Designing an antibody Fv against a cystatin domain of rabbit fetuin-A

An arginine on a β-strand, with acidic residues nearby, was the most distinctive feature of the site. It belonged to a fetuin-A-type cystatin domain of rabbit alpha-2-HS-glycoprotein, the target for an antibody Fv. All structures and binding outcomes described here were computed rather than measured.

The target sequence was: YREHNCDDPEAEQVALLAVDHINNHLQQGYKHILNRIDKVKVWPRRPTGEVYELEIDTLETTCHALDPTPLANCSVRQVTQHAVEGDCDFHVLKQDGQFTVLSAKCD

The starting design was: VH: EVQLVQSGAEVKKPGSSVKVSCKASGGIDIKSEYSWVRQAPGQGLEWMGGIILIHDYINYAQKFQGRVTITADESTSTAYMELSSLRSEDTAVYYCARSLKHNRDFDIWGQGTLVTVSS VL: NFMLTQPHSVSESPGKTVTISCTRSSGSIGKDYVYWYQQRPGSAPTTVIYRDDERPSGVPDRFSGSIDSSSNSASLTISGLKTEDEADYYCQSYDRSVSAYVFGGGTKLTVL

Modelled complex:
């Protein structure tokens, strides 16, 4: 594998897709917003494509899991509101210019 | 190249407040965390709290909750830390420091601001 | 909430090797990365190891970091000690449960 620059716009694009995947699969709690990209590893895949392994940190927003409000309109919950910081690991396939979330796990 | 430049040394009386500034010479990175870390004479490093501007996210160490206020002004690229109800044990060098979005270390430190609390 | 415990002081002769420990009081040391700082008198700290065992540009390769899960500790190892290595050394990690940075108590290294 190779380490990818966490400041690269593509790393942020992949991380945002991963957060969107978390939020679309939430049944309860609060929607997440991307805070930090802790590490990005890129693995080659045969015959073509790449798998992105991401370690990211998230913050809870004020929007509940099933709230239809666009994430951009949700505020970040503060520690005084008992917000929980998410520690998430993702595998995302890049194939033919498309990204697909293969796995997602937040603690 | 980014540098963090802090306000000058201060002498304060017990019960008063101090506000220390920290200017980011290359501009404030709103995605980074700007923290305050203090060090009493002959003592270790102690994290006080930090701010992430893009999220309006502020967190304080439990020890300082209720006495410390951290703010920032993006237009002037300056972060601030105000410590109230000063005591003699608050005599310390106060550092501002930055951590990047992909690391939890402080990669850039200010020069430090000595705050002396004495009667 | 966890603490990082370091020895108060260590000393060793020039050319020798020293190891400074950093023991985590609760939860796994491997849960969050450990960072190490060098601080000389009158100066701000500087990072000498990040992410457990990685060296920033400009840090000599005689500085190394490691993790020992069995003792729940991190270690900073300095080989080929030089008098210029005489400084205070801090370990640091992050506590996600309270979103707080945690420093070890610091270790004064004396090079005899």
């Amino acid at each position: 594998y190779r380490e990818h620059n966490c400041d690269d716009p593509e790393a942020e694009q992949v991380a945002l897709l991963a957060v969107d995947h978390i939020n679309n699969h939430l049944q309860q709690g609060y929607k997440h917003i991307l805070n930090r990209i802790d590490k990005v590893k890129v693995w080659p895949r045969r015959p073509t494509g790449e798998v992105y392994e991401l370690e990211i940190d998230t913050l809870e927003t004020t929007c509940h899991a099933l709230d239809p409000t666009p994430l951009a309109n949700c505020s970040v919950r503060q520690v005084t509101q008992h917000a929980v910081e998410g520690d998430c690991d993702f595998h995302v396939l890049k194939q033919d210019g498309q990204f697909t979330v293969l796995s997602a796990k937040c603690d | 190249e980014v540098q963090l430049v802090q306000s000058g040394a201060e002498v304060k009386k017990p019960g008063s407040s101090v506000k220390v500034s920290c200017k980011a010479s290359g501009g404030i990175d709103i995605k980074s965390e700007y923290s305050w870390v203090r060090q009493a004479p002959g003592q270790g490093l102690e994290w006080m709290g930090g701010i992430i501007l893009i999220h309006d996210y502020i967190n304080y160490a439990q020890k300082f909750q209720g006495r410390v206020t951290i703010t920032a002004d993006e237009s002037t690229s300056t972060a601030y830390m105000e410590l109230s109800s000063l005591r003699s044990e608050d005599t310390a060098v106060y550092y501002c420091a930055r951590s990047l979005k992909h690391n939890r270390d402080f990669d850039i430190w200010g020069q430090g601001t000595l705050v002396t609390v004495s009667s | 909430n966890f603490m990082l415990t370091q020895p108060h002081s260590v000393s060793e002769s020039p050319g020798k090797t020293v190891t400074i420990s950093c023991t985590r009081s609760s939860g796994s040391i491997g849960k969050d990365y450990v960072y190490w700082y060098q601080q000389r008198p009158g100066s701000a700290p500087t990072t000498v190891i990040y992410r457990d065992d990685e060296r920033p540009s400009g840090v000599p390769d005689r500085f190394s970091g490691s993790i020992d899960s069995s003792s729940n500790s991190a270690s900073l190892t300095i080989s080929g000690l030089k008098t210029e290595d005489e400084a205070d050394y801090y370990c640091q990690s992050y506590d996600r449960s309270v979103s707080a940075y945690v420093f070890g108590g610091g270790t004064k290294l004396t090079v005899l």

Binder residues are marked HC (heavy chain) or LC (light chain), and unmarked residues belong to the target. Numbering is sequential along each chain and follows no antibody scheme.

In the starting model, the target's arginine, R36, formed a salt bridge with HC E33 and hydrogen bonds with CDR-H3 and LC Y101. HC R104 and LC R96 engaged an acidic patch of D38, D57, E85 and D87, while CDR-H2 covered the hydrophobic I33, L59, V76 and V79. Each step mutated the best design so far, termed the working design.

The first step assessed HC S99D, and the binder was predicted to perform like the starting design. A hydrogen bond from this CDR-H3 position to R36 became a salt bridge, but the light chain lost hydrogen bonds to D38 and K39, possibly offsetting the charge pairing. The serine was kept.

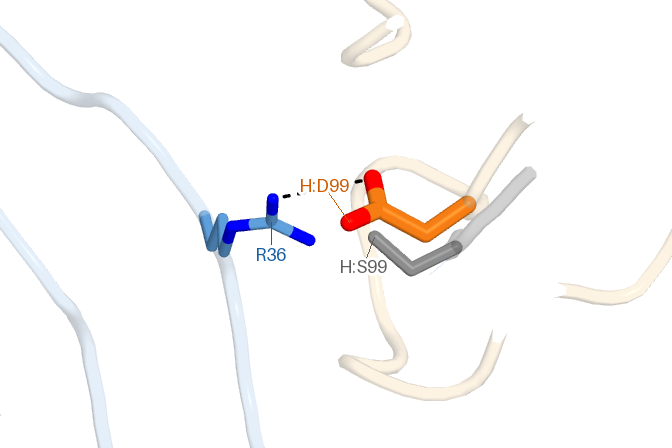
HC S99D beside R36, with the old side chain gray, the new one orange and target residues blue. Each close-up shows one of several predicted models, with close polar atoms joined by dashes; the text follows the consensus of the predictions, so the two can differ.

When HC R104H, LC R51E, LC E54D and LC Y94N were swapped in, the design ended up a far weaker binder in the prediction. The original residues had supplied salt bridges to D57 and E85 and hydrogen bonds to E85 and the D38 backbone. The variant could not be placed reliably on the target, and no single mutation could be blamed.

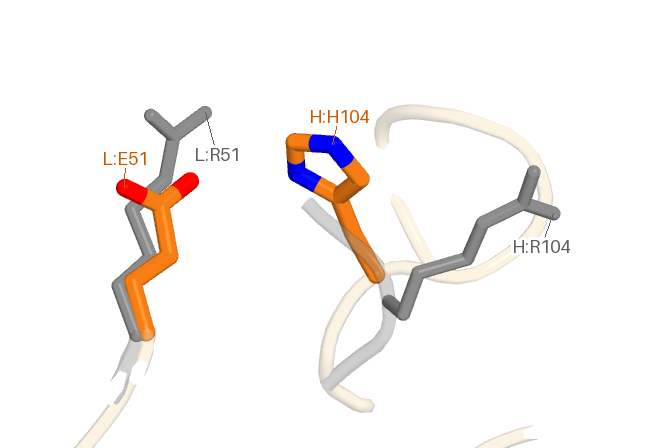
HC R104H and LC R51E, with the old binder laid onto the new pose and no target residue near enough to draw.

As long as HC S99E, HC R104Y, LC Y94R and LC S99K were included, the binder was expected to fall far short of the working design. All four replaced partners of R36 or E85. The new charges looked complementary, but longer side chains may not have fitted, and no trustworthy pose emerged to test that idea.

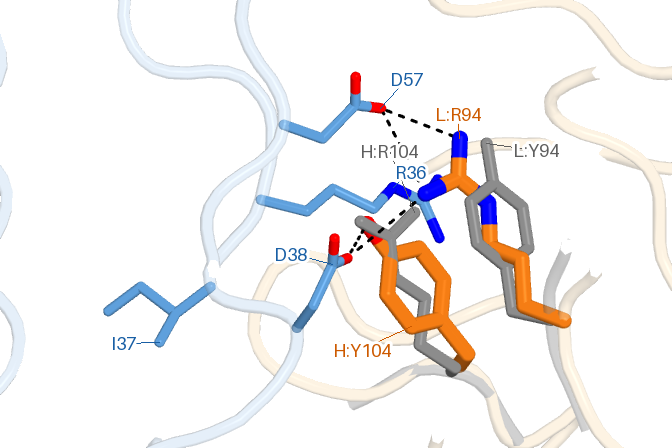
HC R104Y and LC Y94R near R36, I37, D38 and D57, with the old binder superimposed on the new pose.

The modelled grip of the LC K31R variant neither tightened nor loosened. The CDR-L1 lysine had paired with D87, whereas the arginine found no lasting partner, suggesting that this salt bridge was dispensable. The mutation was not adopted.

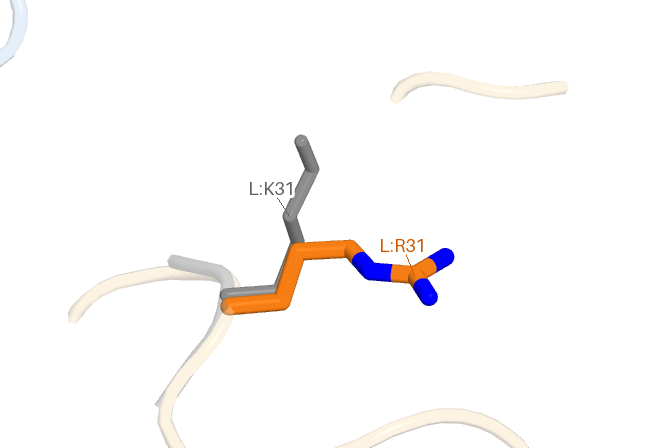
LC K31R, with the old binder overlaid on the new pose and no target residue within drawing range.

Taken together, HC I30P, HC L100T, HC N103G and HC R104H appeared to favor binding in the model, and the set entered the working design. HC P30, like the isoleucine, made no stable contact. HC T100 and HC G103 preserved hydrogen bonds to R36 through their backbones, which can survive a change of side chain. HC H104 still lay against R36 without the like-charge pairing, but traded salt bridges with D57 and E85 for a hydrogen bond to D57. Elsewhere, HC H102 reached the I37 backbone, LC R51 paired with E3, and LC Y33 switched from K39 to E55. The gain could not be assigned to any one mutation.

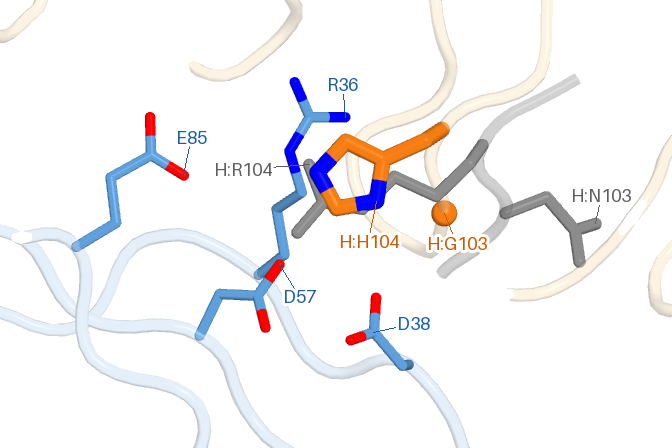
HC R104H and HC N103G with R36, D38, D57 and E85.

Computation for HC S99I, HC K101R, HC G103N and LC R96K gave weaker binding. HC I99, lacking a hydroxyl, only grazed R36, and LC K96 held D38 and D87 but not D57. HC N103 kept its backbone bond to R36 and HC R101 gained a salt bridge with E12, but HC T100 and HC H104 lost their hydrogen bonds. Poorer engagement of R36 and D57 plausibly outweighed the gains.

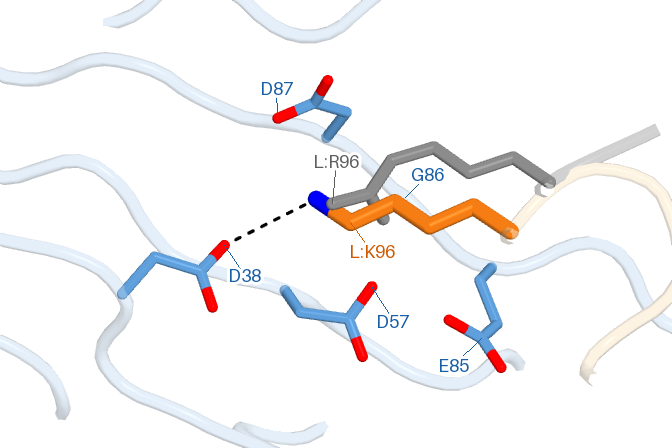
LC R96K among D38, D57, E85, G86 and D87.

The next step assessed HC K101R, HC G103N, HC H104R and LC A100Y; predicted performance matched the working design, which stayed unchanged. HC R104 formed salt bridges with D38, D57 and E85, and HC R101 bonded to I37 backbone to backbone. HC N103 still held R36, and LC Y100 found no steady partner. Losing the salt bridges from HC K31 to E12 and HC E33 to R36 may have cancelled the benefit.

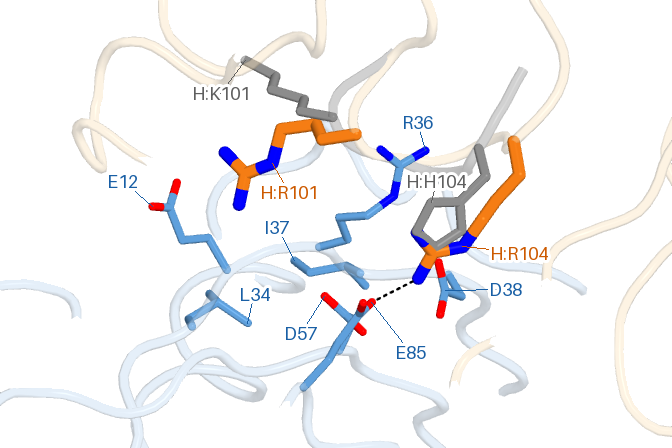
HC H104R and HC K101R with E12, R36, I37, D38, D57 and E85.

With LC R51K swapped in, the design ended up a weaker predicted binder. The CDR-L2 arginine had paired with E3, bonded to the D38 backbone and rested against K39. Lysine kept only the backbone bond, suggesting that the broad guanidinium group offered something charge alone did not.

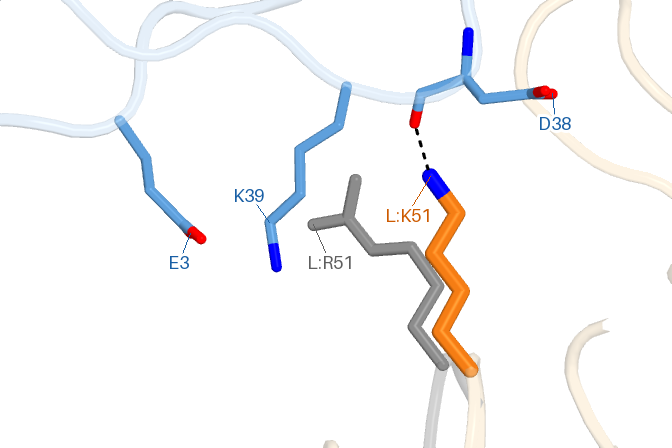
LC R51K with E3, D38 and K39.

As long as HC K101R was included, now by itself, the binder was expected to outbind the working design slightly. The lysine had only brushed D7, R36 and I37. Arginine formed a salt bridge with the helical E12 and a backbone-to-backbone hydrogen bond with I37, perhaps seating CDR-H3 more firmly against the strand. It was carried forward.

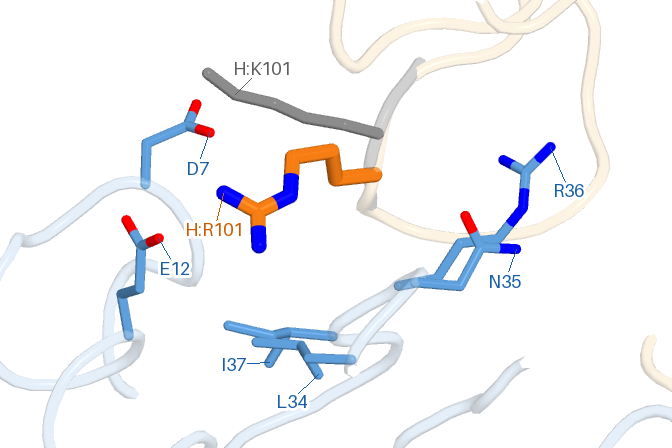
HC K101R with D7, E12 and the stretch from L34 to I37.

The computed grip of the LC S99Y variant loosened greatly. This CDR-L3 serine had hydrogen-bonded to E85; tyrosine instead bonded to the backbones of A83 and E85 and lay across A83 to E85. Meanwhile HC Y57 lost its bond to E85, HC R101 traded E12 for D7, and HC H104 came away from R36. The bulky ring may have won its contacts by displacing others.

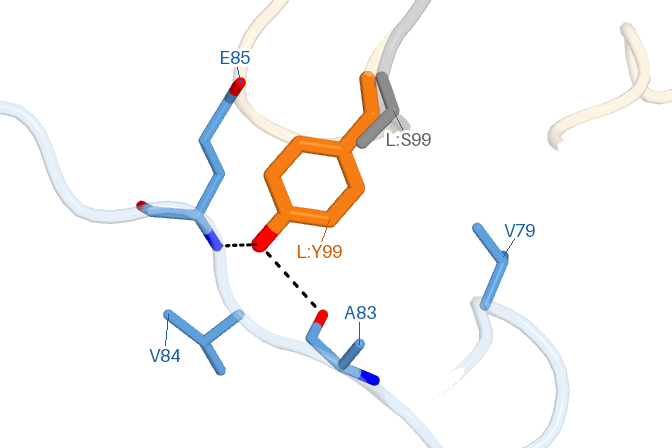
LC S99Y with V79, A83, V84 and E85.

Taken on its own, LC R96N appeared to disfavor predicted binding strongly. The arginine had bridged D57 and D87, which a short, neutral asparagine was unlikely to do. No dependable pose was obtained, consistent with the loss of an anchor on the acidic patch.

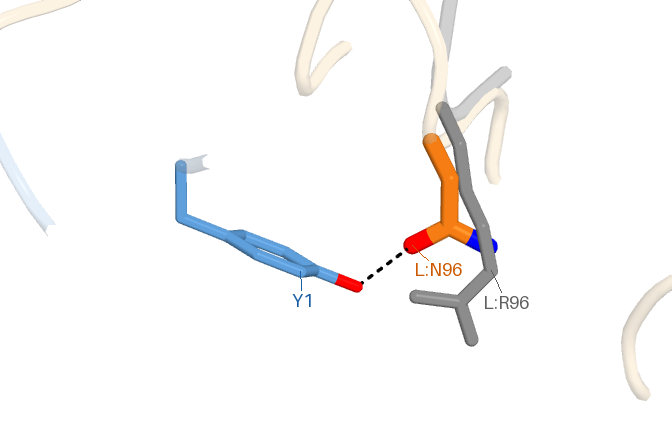
LC R96N and the target's Y1, with the old binder laid onto the new pose.

For HC S99D, HC D105V, LC D32N and LC D95E, the computed result was far weaker binding. HC D99 again paired with R36, and LC N32 removed a like charge near D87, yet HC K31 lost E12 and CDR-H2 lost packing against L59 and Q78. Neither HC position 105 nor LC position 95 held the target before or after. Those aspartates might have supported loop shape, but the direct contacts did not explain the decline.

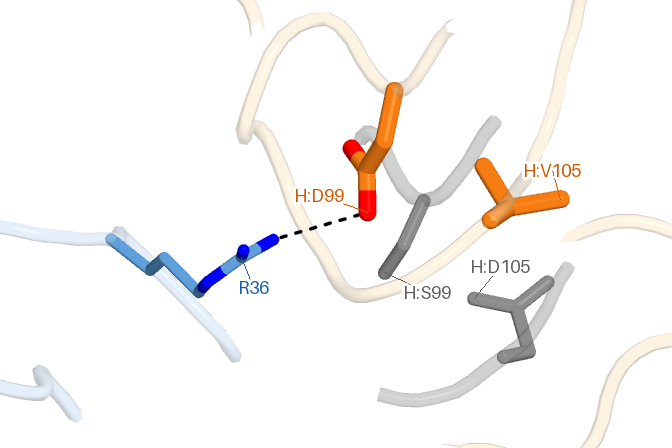
HC S99D and HC D105V with R36.

HC H104R was then assessed alone, and the binder was predicted to outperform the working design. The restored arginine exchanged a hydrogen bond to D57 for salt bridges with D57 and E85, which apparently outweighed any repulsion from lying against R36. It was carried forward. The earlier set containing HC R104H may therefore have improved despite its histidine.

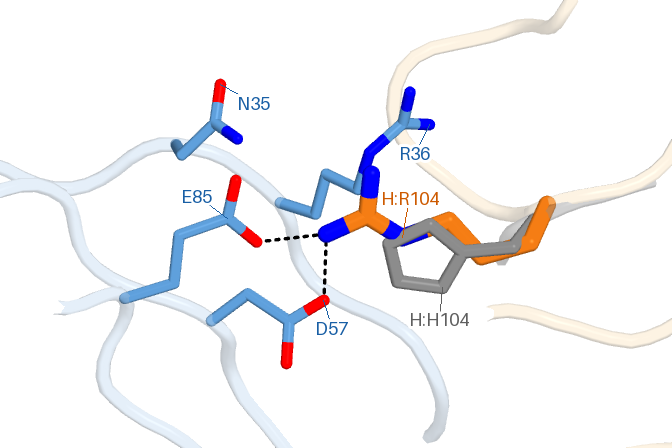
HC H104R with N35, R36, D57 and E85.

Swapping in HC H102Y left a weaker binder in the model. Histidine had rested on C6 while hydrogen-bonding to D7 and the I37 backbone. Tyrosine lay against C6 and D7 but made neither bond, suggesting that the compact imidazole, with its two nitrogens, better suited this spot.

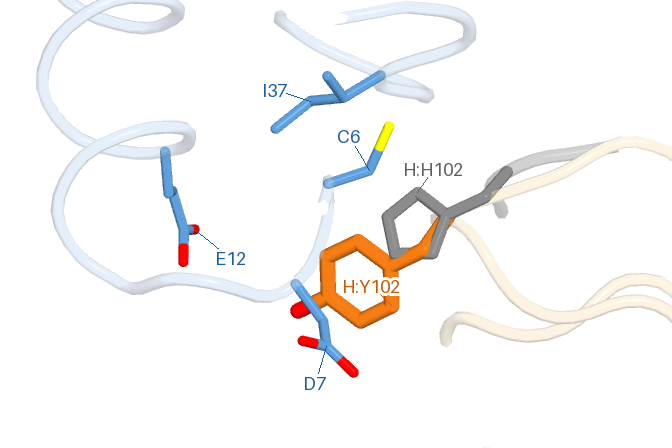
HC H102Y with C6, D7, E12 and I37.

As long as HC Y57R was included, the binder was expected to underperform the working design. The CDR-H2 tyrosine had covered L59, V76, Q78 and V79 while hydrogen-bonding to E85. Arginine gained a salt bridge with E85 and a bond to the R77 backbone but stayed packed only against L59. The polar gains probably could not replace an aromatic ring on this largely hydrophobic surface.

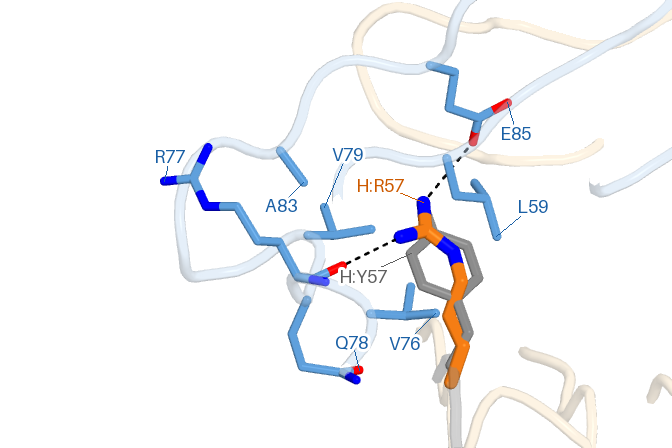
HC Y57R with L59, V76, R77, Q78, V79 and E85.

The best design overall carried HC I30P, HC L100T, HC K101R and HC N103G. It was predicted to bind far better than the starting design, with moderate confidence in the modelled interface.

Its sequence was: VH: EVQLVQSGAEVKKPGSSVKVSCKASGGIDPKSEYSWVRQAPGQGLEWMGGIILIHDYINYAQKFQGRVTITADESTSTAYMELSSLRSEDTAVYYCARSTRHGRDFDIWGQGTLVTVSS VL: NFMLTQPHSVSESPGKTVTISCTRSSGSIGKDYVYWYQQRPGSAPTTVIYRDDERPSGVPDRFSGSIDSSSNSASLTISGLKTEDEADYYCQSYDRSVSAYVFGGGTKLTVL

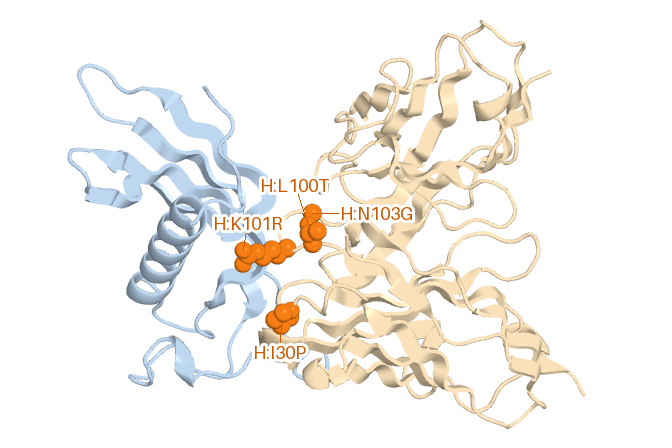
The final complex, with the target pale blue, the binder pale orange and side chains that differ from the start as orange spheres.

The predictions favored a binder that surrounded R36 with the acidic HC E33, the hydroxyls of HC S99 and LC Y101, and the CDR-H3 backbone. They favored arginines at HC 104 and LC 96 for the patch of D57, E85 and D87, and at LC 51 for E3, D38 and K39. Arginine was slightly preferred at HC 101, where the I37 backbone bond persisted in the final model although the E12 salt bridge did not. HC P30, HC T100 and HC G103 were supported only as a group.

Elsewhere, the models preferred an aromatic ring at HC 57 over L59, V76 and V79, a hydrogen-bonding histidine at HC 102, and a small polar residue at LC 99 beside E85. They disfavored replacing LC R51 or LC R96 with shorter side chains, adding bulk at LC 99 or HC 102, and trading hydrophobic packing for another salt bridge.